Notebook: a minibinder against a bacterial Ig-like domain

The target is a bacterial Ig-like domain-containing protein from Streptomycetaceae, and the chain used here may be only one domain of it. The binder is a 91-residue minibinder with a helix followed by strands. All structures and binding effects in these notes are computed; nothing has been measured, and whether any of these designs really binds is unknown.

Target sequence: MPAVTQDYLGPAYATAGEAFSAVLEVSADTALTVQTLTVAVRDSAGNNQDFHGAHNVVITQAGYTLTTAAKSFNAGTYTIFGAYQEGGIWYNLPSAIMVIGSP

Starting binder sequence: DDVFEEFFAKANAKAASIDDGEEATYTVVIALISENDGVTSDQFDVTATSIAEAFAAVRDRIDDGAVRLYVSVYRAEDGESVASVGKAKKR

Computed backbone of the complex, before any changes:
Amino acid sequence: MPAVTQDYLGPAYATAGEAFSAVLEVSADTALTVQTLTVAVRDSAGNNQDFHGAHNVVITQAGYTLTTAAKSFNAGTYTIFGAYQEGGIWYNLPSAIMVIGSP
Amino acid sequence: DDVFEEFFAKANAKAASIDDGEEATYTVVIALISENDGVTSDQFDVTATSIAEAFAAVRDRIDDGAVRLYVSVYRAEDGESVASVGKAKKR
Repeated sequence: MPAVTQDYLGPAYATAGEAFSAVLEVSADTALTVQTLTVAVRDSAGNNQDFHGAHNVVITQAGYTLTTAAKSFNAGTYTIFGAYQEGGIWYNLPSAIMVIGSP
Repeated sequence: DDVFEEFFAKANAKAASIDDGEEATYTVVIALISENDGVTSDQFDVTATSIAEAFAAVRDRIDDGAVRLYVSVYRAEDGESVASVGKAKKR
């Protein structure tokens, strides 16, 4: 099992209808190439609203930062988490709550 | 003040590894994270022969209220990540 550490995942708050980027910082004690690194989002109904990720990323002890292409959401409470694919297998990083508030 | 100087040093080094003098269109994405973990973002396209020009444009878009600065550059043609740099303020 690969050992990827989540150093940061954000934001926790954003504004409905205004596009914003998610940020995921990760590191690994032993350099690891992942096929895909992304920030996943689930709405309250369980629907996928994932950000666009990056491919063929090398994660080292120095770390890697993903800043996604901007995306907007309707107001609501979402689950946000980093995810990566290595060796053809998807792994989820710790999830957090993201609150999207009305302007 | 040199609060984000390390960010721009990393960004310039990344640009040097990529820049080949060919004109291309890049999508630059900026995320500014506040102390309470809120985000303000900006996204714009730059047609340039140098990624360093894209990073230079970031200087005018930094808010002193931000405690983290993140920038990614994507190739507009296919959306692939070209460079990604981030830095948290100390304090």

The site on the target is a sheet surface with loops at its edges. Its strand residues are Tyr8, Leu9, Gly10, Tyr13, Ala14, Val23, Glu25, Tyr64, Thr65, Leu66 and Thr67. The loops add Pro11, Ala12, Ala19, Phe20, Ser21, Ala54, Thr68, Ala69 and Ala70. Most of this surface is apolar or aromatic, with polar threonines and exposed backbone between, and Glu25 is its only charged residue.

The starting binder meets it mainly with two strands. On binder strand 2, Asp37 hydrogen-bonds to target Tyr8, while its own backbone pairs with the backbone of Ala12 and Tyr13. Val39 lies against Pro11, Ala14 and Phe20, Ser41 touches Phe20 and bonds to the backbone of Ser21, and Gln43 bonds to the backbone of Ala70. On binder strand 3, Arg68 forms a salt bridge with target Glu25, Tyr70 covers Tyr8, Val23, Glu25, Thr65 and Thr67, and Ser72 and Tyr74 both bond to the backbone of Thr67. Ser84, on strand 4, bonds to the backbone of Thr65.

Each design below is compared with the reference, meaning the best design so far. The starting binder is the first reference.

1. Design 1 carries S72H, in the middle of binder strand 3. The old Ser72 is small: it touches target Thr67 and hydrogen-bonds to that residue's backbone. Computed binding goes up, and S72H is carried into the reference. His72 keeps the bond to the Thr67 backbone and now also lies against Tyr64 and Leu66. Elsewhere, binder Ser81 gains a hydrogen bond to Tyr64. The likely reason is size: histidine covers more of the target than serine while remaining polar enough to hold the backbone bond.

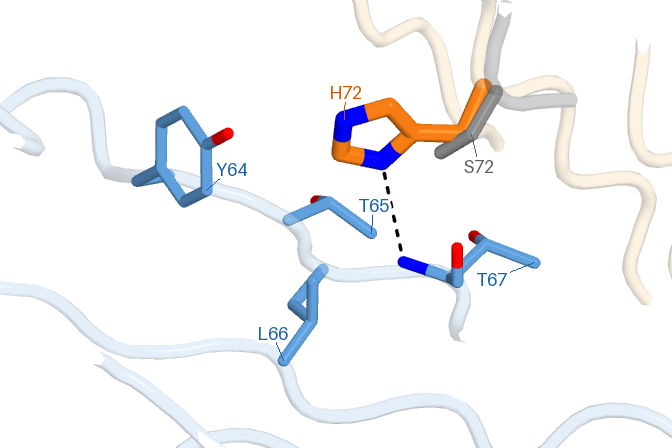
Close-up of S72H near target Tyr64, Thr65, Leu66 and Thr67, with the old side chain in gray, the new one in orange and the target's residues in blue. In every panel, a dashed line is a polar contact in that particular model; a bond that most other predictions lack is treated as absent in the text.

2. Design 2 pairs S17D, on binder helix 1, with D37G, on strand 2. Ser17 has no lasting contact with the target. Asp37 hydrogen-bonds to target Tyr8 and to the backbone of Ala12, and rests against Pro11 and Ala12; its own backbone also pairs with Ala12 and Tyr13. Predicted affinity is essentially unchanged, and the reference stays as it is. Asp17 still meets nothing on the target. Gly37 keeps only the backbone pairing, and binder Tyr70 loses its contact with Tyr8. The pairing that survives needs no side chain, which may be why so little changes, though two mutations together cannot show what each does alone.

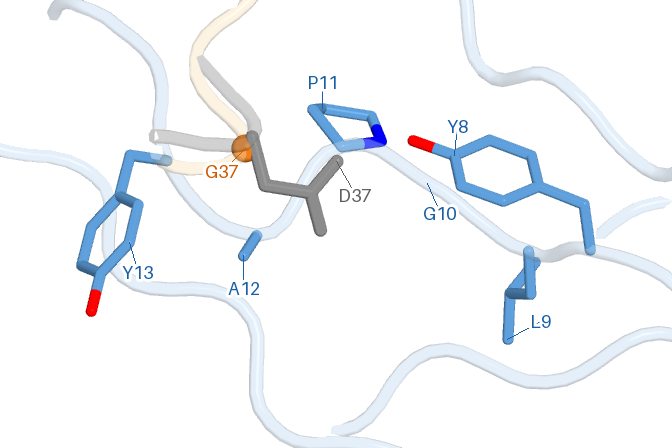
Close-up of D37G near target Tyr8, Leu9, Gly10, Pro11, Ala12 and Tyr13.

3. Design 3 combines R68K and H72R, both on binder strand 3. In the reference, Arg68 lies against target Tyr8, and His72 covers Tyr64, Leu66 and Thr67 while bonding to the Thr67 backbone. Computed binding drops sharply, and neither mutation is kept. The model does not settle on a reliable pose, so there are no new contacts to read. R68K preserves the positive charge, whereas H72R puts a longer, charged side chain over a mostly apolar patch. That second change may be the more disruptive one, but the pair does not separate them.

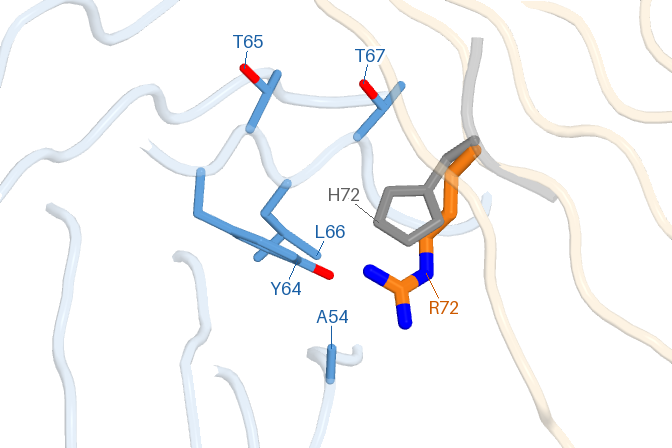
Close-up of H72R, laid onto the earlier design's pose, near target Ala54, Tyr64, Thr65, Leu66 and Thr67.

4. Design 4 carries K10E, on binder helix 1, and D20T, in the loop after it. Neither Lys10 nor Asp20 holds any lasting contact with the target. Predicted affinity is higher, and both mutations enter the reference. Glu10 and Thr20 do not reach the target either, so the interface contacts offer no explanation. K10E reverses a charge and D20T removes one, but which of them matters, or whether both do, is left open.

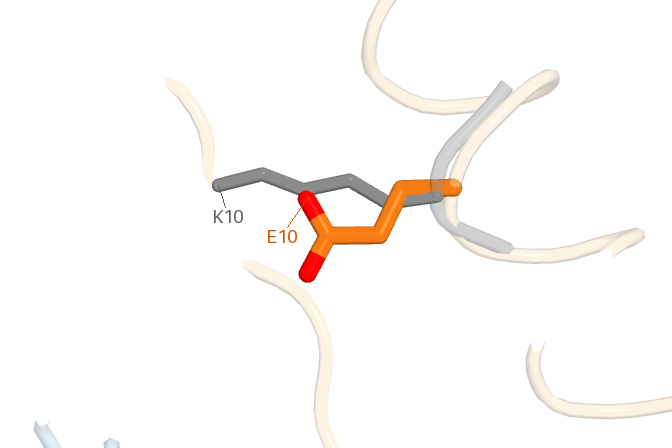
Close-up of K10E on the binder's helix 1, where no target residue is close enough to be drawn.

5. Design 5 carries E35A, in the binder loop leading into strand 2. Glu35 makes no lasting contact with the target, although it sits only two positions before Asp37. Computed binding holds level, and the reference is unchanged. Ala35 makes no target contact either. Removing a charged side chain that was not engaged with the target plausibly costs little.

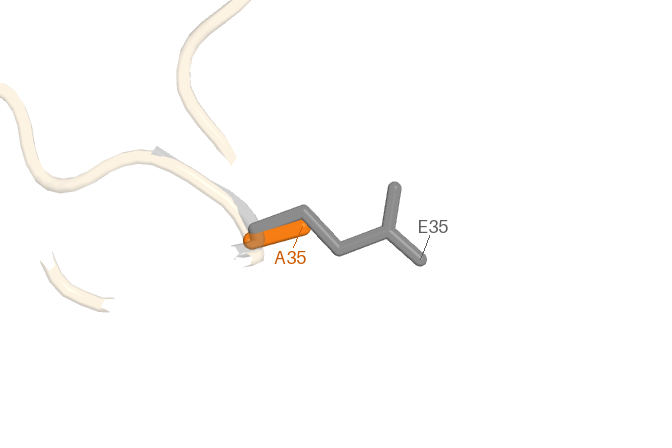
Close-up of E35A in the binder loop before strand 2, where no target residue is close enough to be drawn.

6. Design 6 carries V3L, near the start of binder helix 1. Val3 has no lasting contact with the target. Predicted affinity goes up, and V3L joins the reference. Leu3 also stays clear of the target, so the gain does not come from a visible new contact. Leucine is a slightly larger apolar residue and might suit the binder's own fold better, but the interface cannot confirm that.

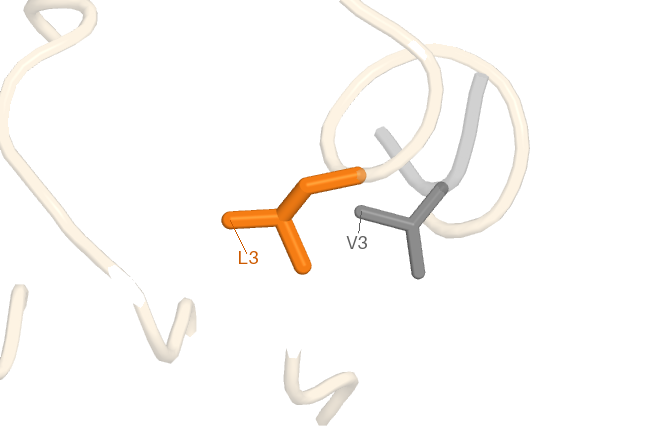
Close-up of V3L on the binder's helix 1, where no target residue is close enough to be drawn.

7. Design 7 joins R68H, on binder strand 3, with S81V, in the loop before strand 4. Arg68 lies against target Tyr8 and forms a salt bridge with Glu25, while Ser81 hydrogen-bonds to Tyr64. Computed binding falls a long way, and the reference stands. No dependable pose emerges, so the new contacts are unknown. Valine's side chain cannot form the hydrogen bond that Ser81 made, and histidine is a shorter and less reliably charged partner for Glu25 than arginine. Either loss could contribute; the design does not say how much.

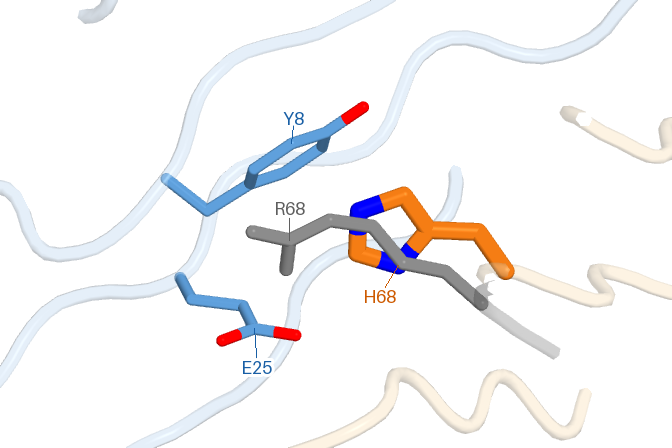
Close-up of R68H near target Tyr8 and Glu25.

8. Design 8 carries S41Y, on binder strand 2. Ser41 is a small residue that touches target Phe20 and hydrogen-bonds to the backbone of Ser21. Predicted affinity is much lower, and S41Y is not carried forward. Tyr41 in fact touches more of the target, reaching Ala19, Phe20, Ser21 and Ala70, but the bond to the Ser21 backbone is gone. Binder Ile33 now meets Tyr8, while Asp37 loses its bond to Tyr8, its contact with Pro11 and its backbone pairing with Ala12. The bulk of tyrosine probably shifts the neighboring strand contacts, so extra local contact does not amount to a better interface.

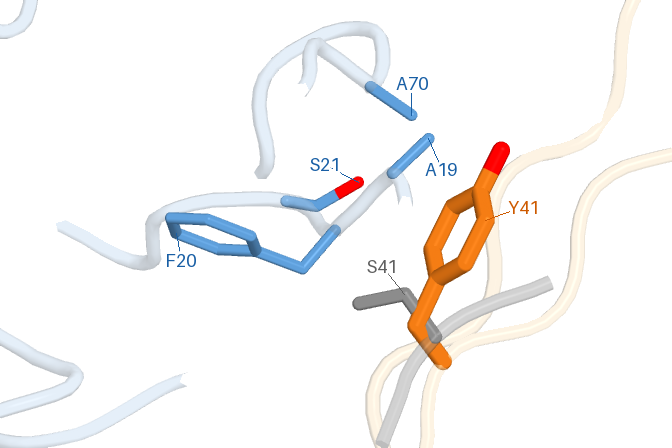
Close-up of S41Y near target Ala19, Phe20, Ser21 and Ala70.

9. Design 9 carries H72S, which restores the original serine on binder strand 3. His72 covers target Tyr64, Leu66 and Thr67 and bonds to the Thr67 backbone. Computed binding drops steeply, and His72 remains in the reference. Ser72 keeps the backbone bond, adds a hydrogen bond to Thr67 itself and still touches that residue, but it no longer reaches Tyr64 or Leu66. The lost coverage is the likely cause. The drop looks larger than the gain the opposite change gave in design 1, and the contacts do not explain that difference.

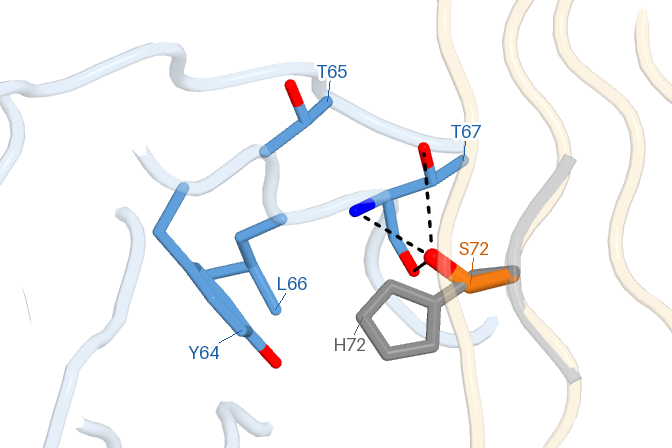
Close-up of H72S near target Tyr64, Thr65, Leu66 and Thr67.

10. Design 10 carries Y70E, at the center of binder strand 3. Tyr70 spans target Tyr8, Val23, Glu25, Thr65 and Thr67, and hydrogen-bonds to Glu25. Predicted affinity falls heavily, and the reference is kept. The model finds no pose it can support, so Glu70 has no contacts to report. A second acid facing Glu25 would be expected to repel it, and the aromatic surface of tyrosine is lost as well.

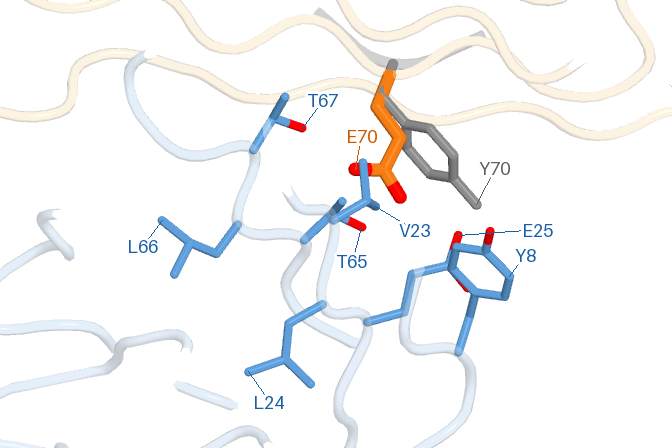
Close-up of Y70E, laid onto the earlier design's pose, near target Tyr8, Val23, Leu24, Glu25, Thr65, Leu66 and Thr67.

11. Design 11 carries Y70L at the same binder position. The residue replaced is again Tyr70, with its broad contact across Tyr8, Val23, Glu25, Thr65 and Thr67 and its bond to Glu25. Computed binding is again far lower, and Tyr70 stays. Leu70 still lies against Val23, Thr65 and Thr67 but loses Tyr8 and Glu25, and binder Val39 loses its contact with Ala14. Leucine is apolar but has neither the aromatic ring nor the hydroxyl of tyrosine, so greasiness alone seems not to be enough here.

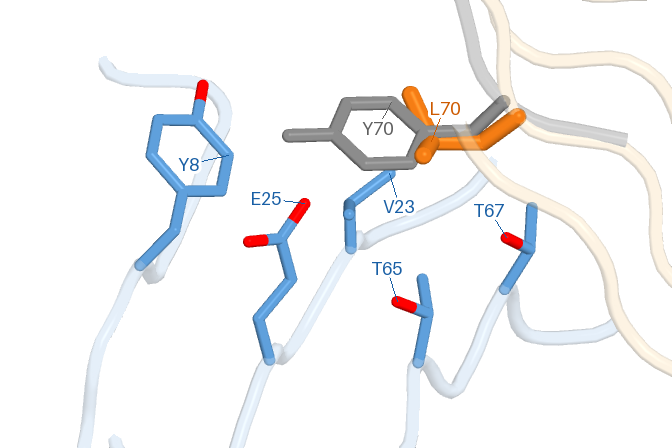
Close-up of Y70L near target Tyr8, Val23, Glu25, Thr65 and Thr67.

12. Design 12 carries N36W, in the binder loop just before strand 2. Asn36 sits at the rim of the interface and only grazes target Tyr13. Predicted affinity does not move noticeably, and the reference is unchanged. Trp36, despite its size, has the same marginal contact with Tyr13 and finds nothing else. A large aromatic side chain probably adds little where it has no target surface to cover.

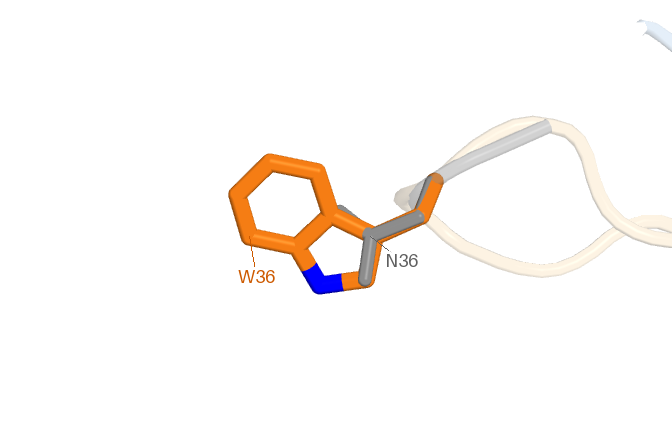
Close-up of N36W in the binder loop before strand 2, where no target residue is close enough to be drawn.

13. Design 13 combines H72W, on binder strand 3, with S81P, in the loop before strand 4. His72 covers target Tyr64, Leu66 and Thr67 and bonds to the Thr67 backbone; Ser81 hydrogen-bonds to Tyr64. Computed binding goes down by a large margin, and both original residues are retained. There is no trustworthy pose to inspect. Proline's side chain cannot replace the hydrogen bond of Ser81, and tryptophan is considerably bulkier than histidine. Both changes fall near Tyr64, so their effects cannot be told apart.

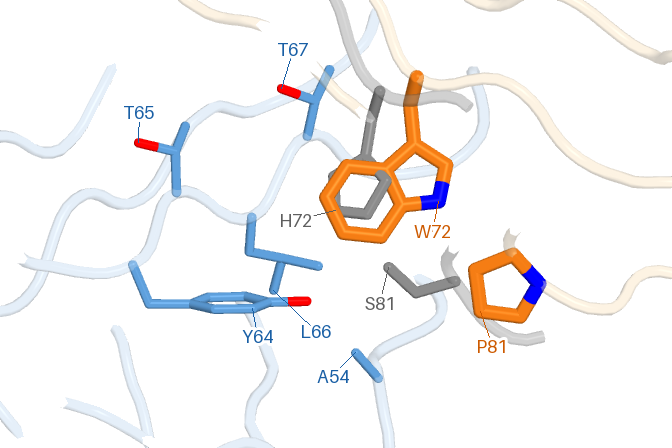
Close-up of H72W and S81P near target Ala54, Tyr64, Thr65, Leu66 and Thr67.

14. Design 14 carries Y74Q, further along binder strand 3. Tyr74 hydrogen-bonds to the backbone of target Thr67. Predicted affinity is far lower, and Tyr74 stays in the reference. The pose is too uncertain for Gln74's contacts to be read. Glutamine can form hydrogen bonds too, so polarity alone does not appear to replace tyrosine; its aromatic bulk may also matter.

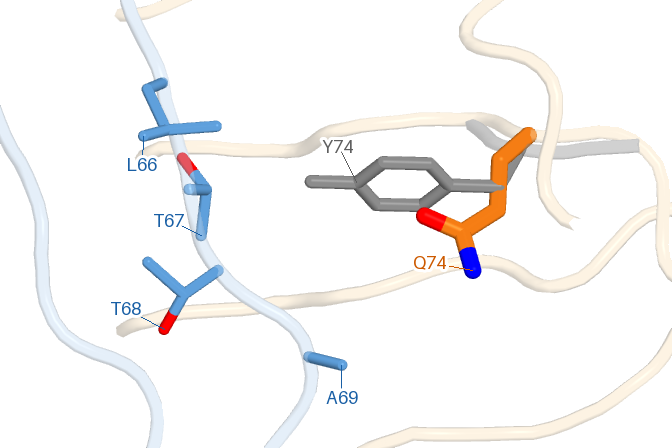
Close-up of Y74Q, laid onto the earlier design's pose, near target Leu66, Thr67, Thr68 and Ala69.

15. Design 15 pairs V39Q, on binder strand 2, with S84D, on strand 4. Val39 lies against target Pro11, Ala14 and Phe20, and its backbone pairs with Tyr13. Ser84 bonds to the backbone of Thr65. Computed binding drops greatly, and neither mutation is adopted. Gln39 keeps Pro11 and bonds to the Ser21 backbone, but loses Ala14, Phe20 and the pairing with Tyr13. Asp84 keeps its bond to the Thr65 backbone and also touches Tyr64 and Thr65. Binder Val29 gains Thr67, while Asp37 loses Tyr8, Pro11 and its backbone pairing with Ala12. A polar side chain probably suits the apolar patch under position 39 poorly, but S84D may share in the loss.

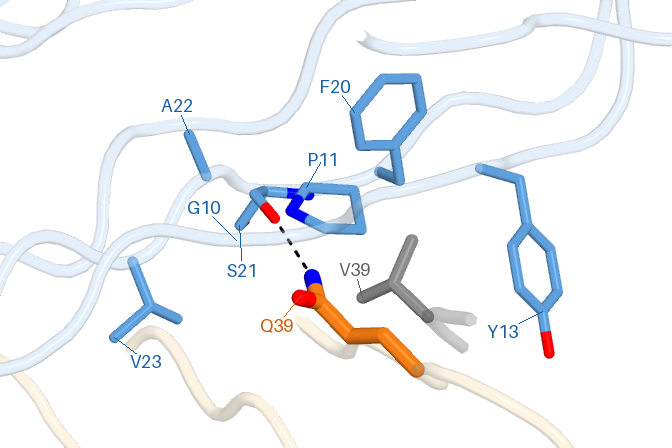
Close-up of V39Q near target Gly10, Pro11, Tyr13, Phe20, Ser21, Ala22 and Val23.

16. Design 16 carries Y74L on binder strand 3. As before, Tyr74 supplies a hydrogen bond to the backbone of target Thr67. Predicted affinity goes down strongly, and the reference is not altered. Leu74 has no lasting target contact. The damage spreads along the strand: Arg68 loses its salt bridge with Glu25, and His72 loses Tyr64 and Leu66. Leucine's side chain cannot make the hydrogen bond, which is the clearest local loss.

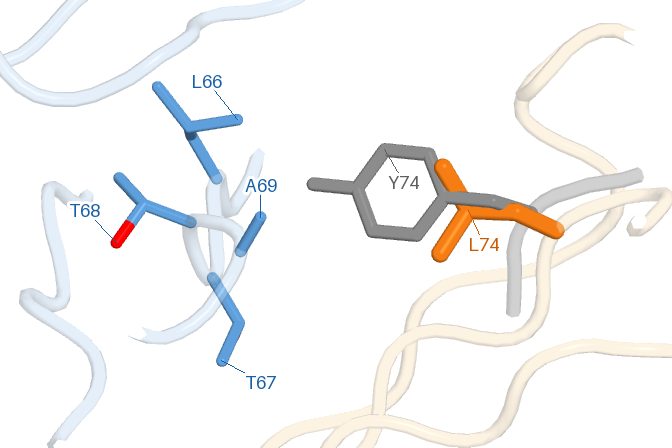
Close-up of Y74L near target Leu66, Thr67, Thr68 and Ala69.

17. Design 17 joins V39A, on binder strand 2, with H72S, on strand 3. Val39 covers target Pro11, Ala14 and Phe20 and pairs through its backbone with Tyr13; His72 covers Tyr64, Leu66 and Thr67 and bonds to the Thr67 backbone. Computed binding is much reduced, and both mutations are left out. Ala39 keeps Pro11 and the backbone pairing but no longer reaches Ala14 or Phe20. Ser72 bonds to Thr67 and to its backbone, without covering Tyr64 or Leu66. Both side chains shrink, and H72S alone already gives a large drop in design 9, so any added cost of V39A stays unresolved.

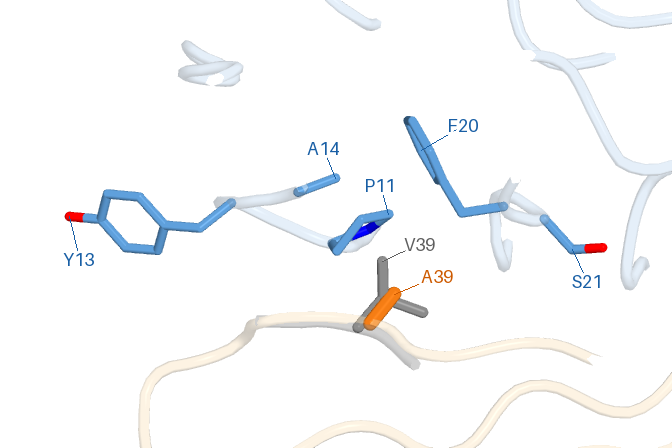
Close-up of V39A near target Pro11, Tyr13, Ala14, Phe20 and Ser21.

18. Design 18 carries N36D, in the binder loop before strand 2. Asn36 has only a marginal contact with target Tyr13. Computed binding is about level with the reference, which remains in place. Asp36 has the same slight contact. The added negative charge meets no close partner on the target, which fits the small effect.

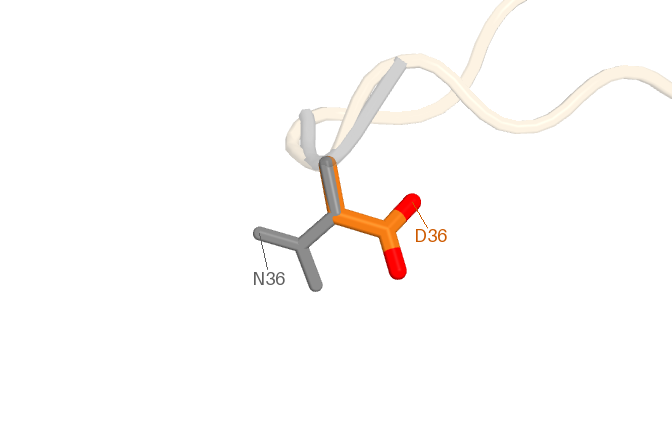
Close-up of N36D in the binder loop before strand 2, where no target residue is close enough to be drawn.

19. Design 19 carries D37G alone, on binder strand 2. Asp37 bonds to target Tyr8 and to the Ala12 backbone, rests against Pro11 and Ala12, and pairs through its own backbone with Ala12 and Tyr13. Predicted affinity shows no clear change, and Asp37 is retained. Gly37 loses every side-chain contact but keeps the backbone pairing with both residues. This isolates what design 2 could only suggest: the aspartate side chain seems to add little, perhaps because the backbone pairing does most of the work here.

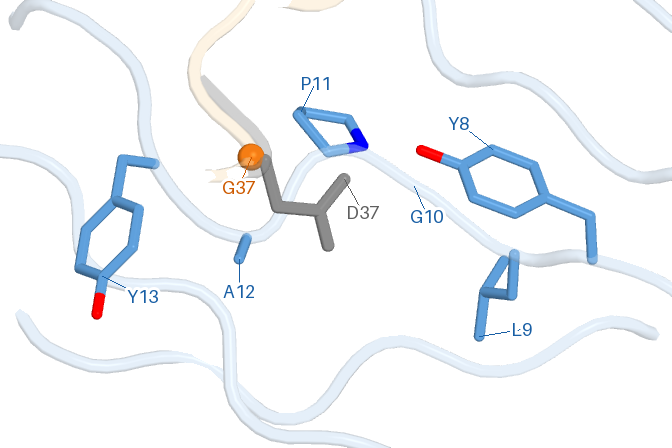
Close-up of D37G near target Tyr8, Leu9, Gly10, Pro11, Ala12 and Tyr13.

The best design overall is the one reached at design 6. It carries V3L, K10E, D20T and S72H, and its predicted affinity is far higher than that of the starting binder.

Final binder sequence: DDLFEEFFAEANAKAASIDTGEEATYTVVIALISENDGVTSDQFDVTATSIAEAFAAVRDRIDDGAVRLYVHVYRAEDGESVASVGKAKKR

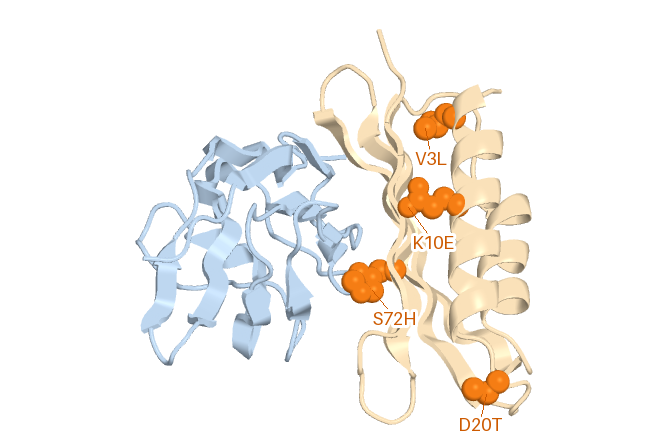
The whole final complex, with the target in pale blue, the binder in pale orange and the side chains that differ from the start as orange spheres.

What this target wants from a binder, as far as the predictions go, is a well-fitted strand 3. They favor tyrosine at binder position 70, where an aromatic ring and a hydroxyl serve Tyr8, Val23, Glu25 and the threonines together; neither leucine nor glutamate replaces it. They favor tyrosine at 74 as well, bonding to the Thr67 backbone, since both glutamine and leucine bring large predicted losses. At 72 they favor histidine, which covers Tyr64 and Leu66 and still bonds to the Thr67 backbone. Serine there is too small; arginine and tryptophan also fail, but only in company with other mutations.

Other lessons are less certain. Arg68 suits acidic Glu25, and Ser81 suits Tyr64, yet both were changed only in pairs. A medium-sized apolar residue at 39 fits Pro11, Ala14 and Phe20, though again no single mutation isolates it. Position 41 is better kept small than filled with tyrosine. Ser84 and Gln43 bond to the target's backbone, but Ser84 was changed only alongside Val39, and Gln43 was never varied.

At 37 the backbone pairing appears to matter more than the side chain, and positions 35 and 36 tolerate the changes tried. Away from the interface, V3L alone and K10E with D20T raise predicted affinity without touching the target, so residues outside the contact surface deserve attention too. The predictions advise against placing an acid opposite Glu25, trimming the side chain that covers Tyr64 and Leu66, or judging a mutation only by how many target residues it reaches.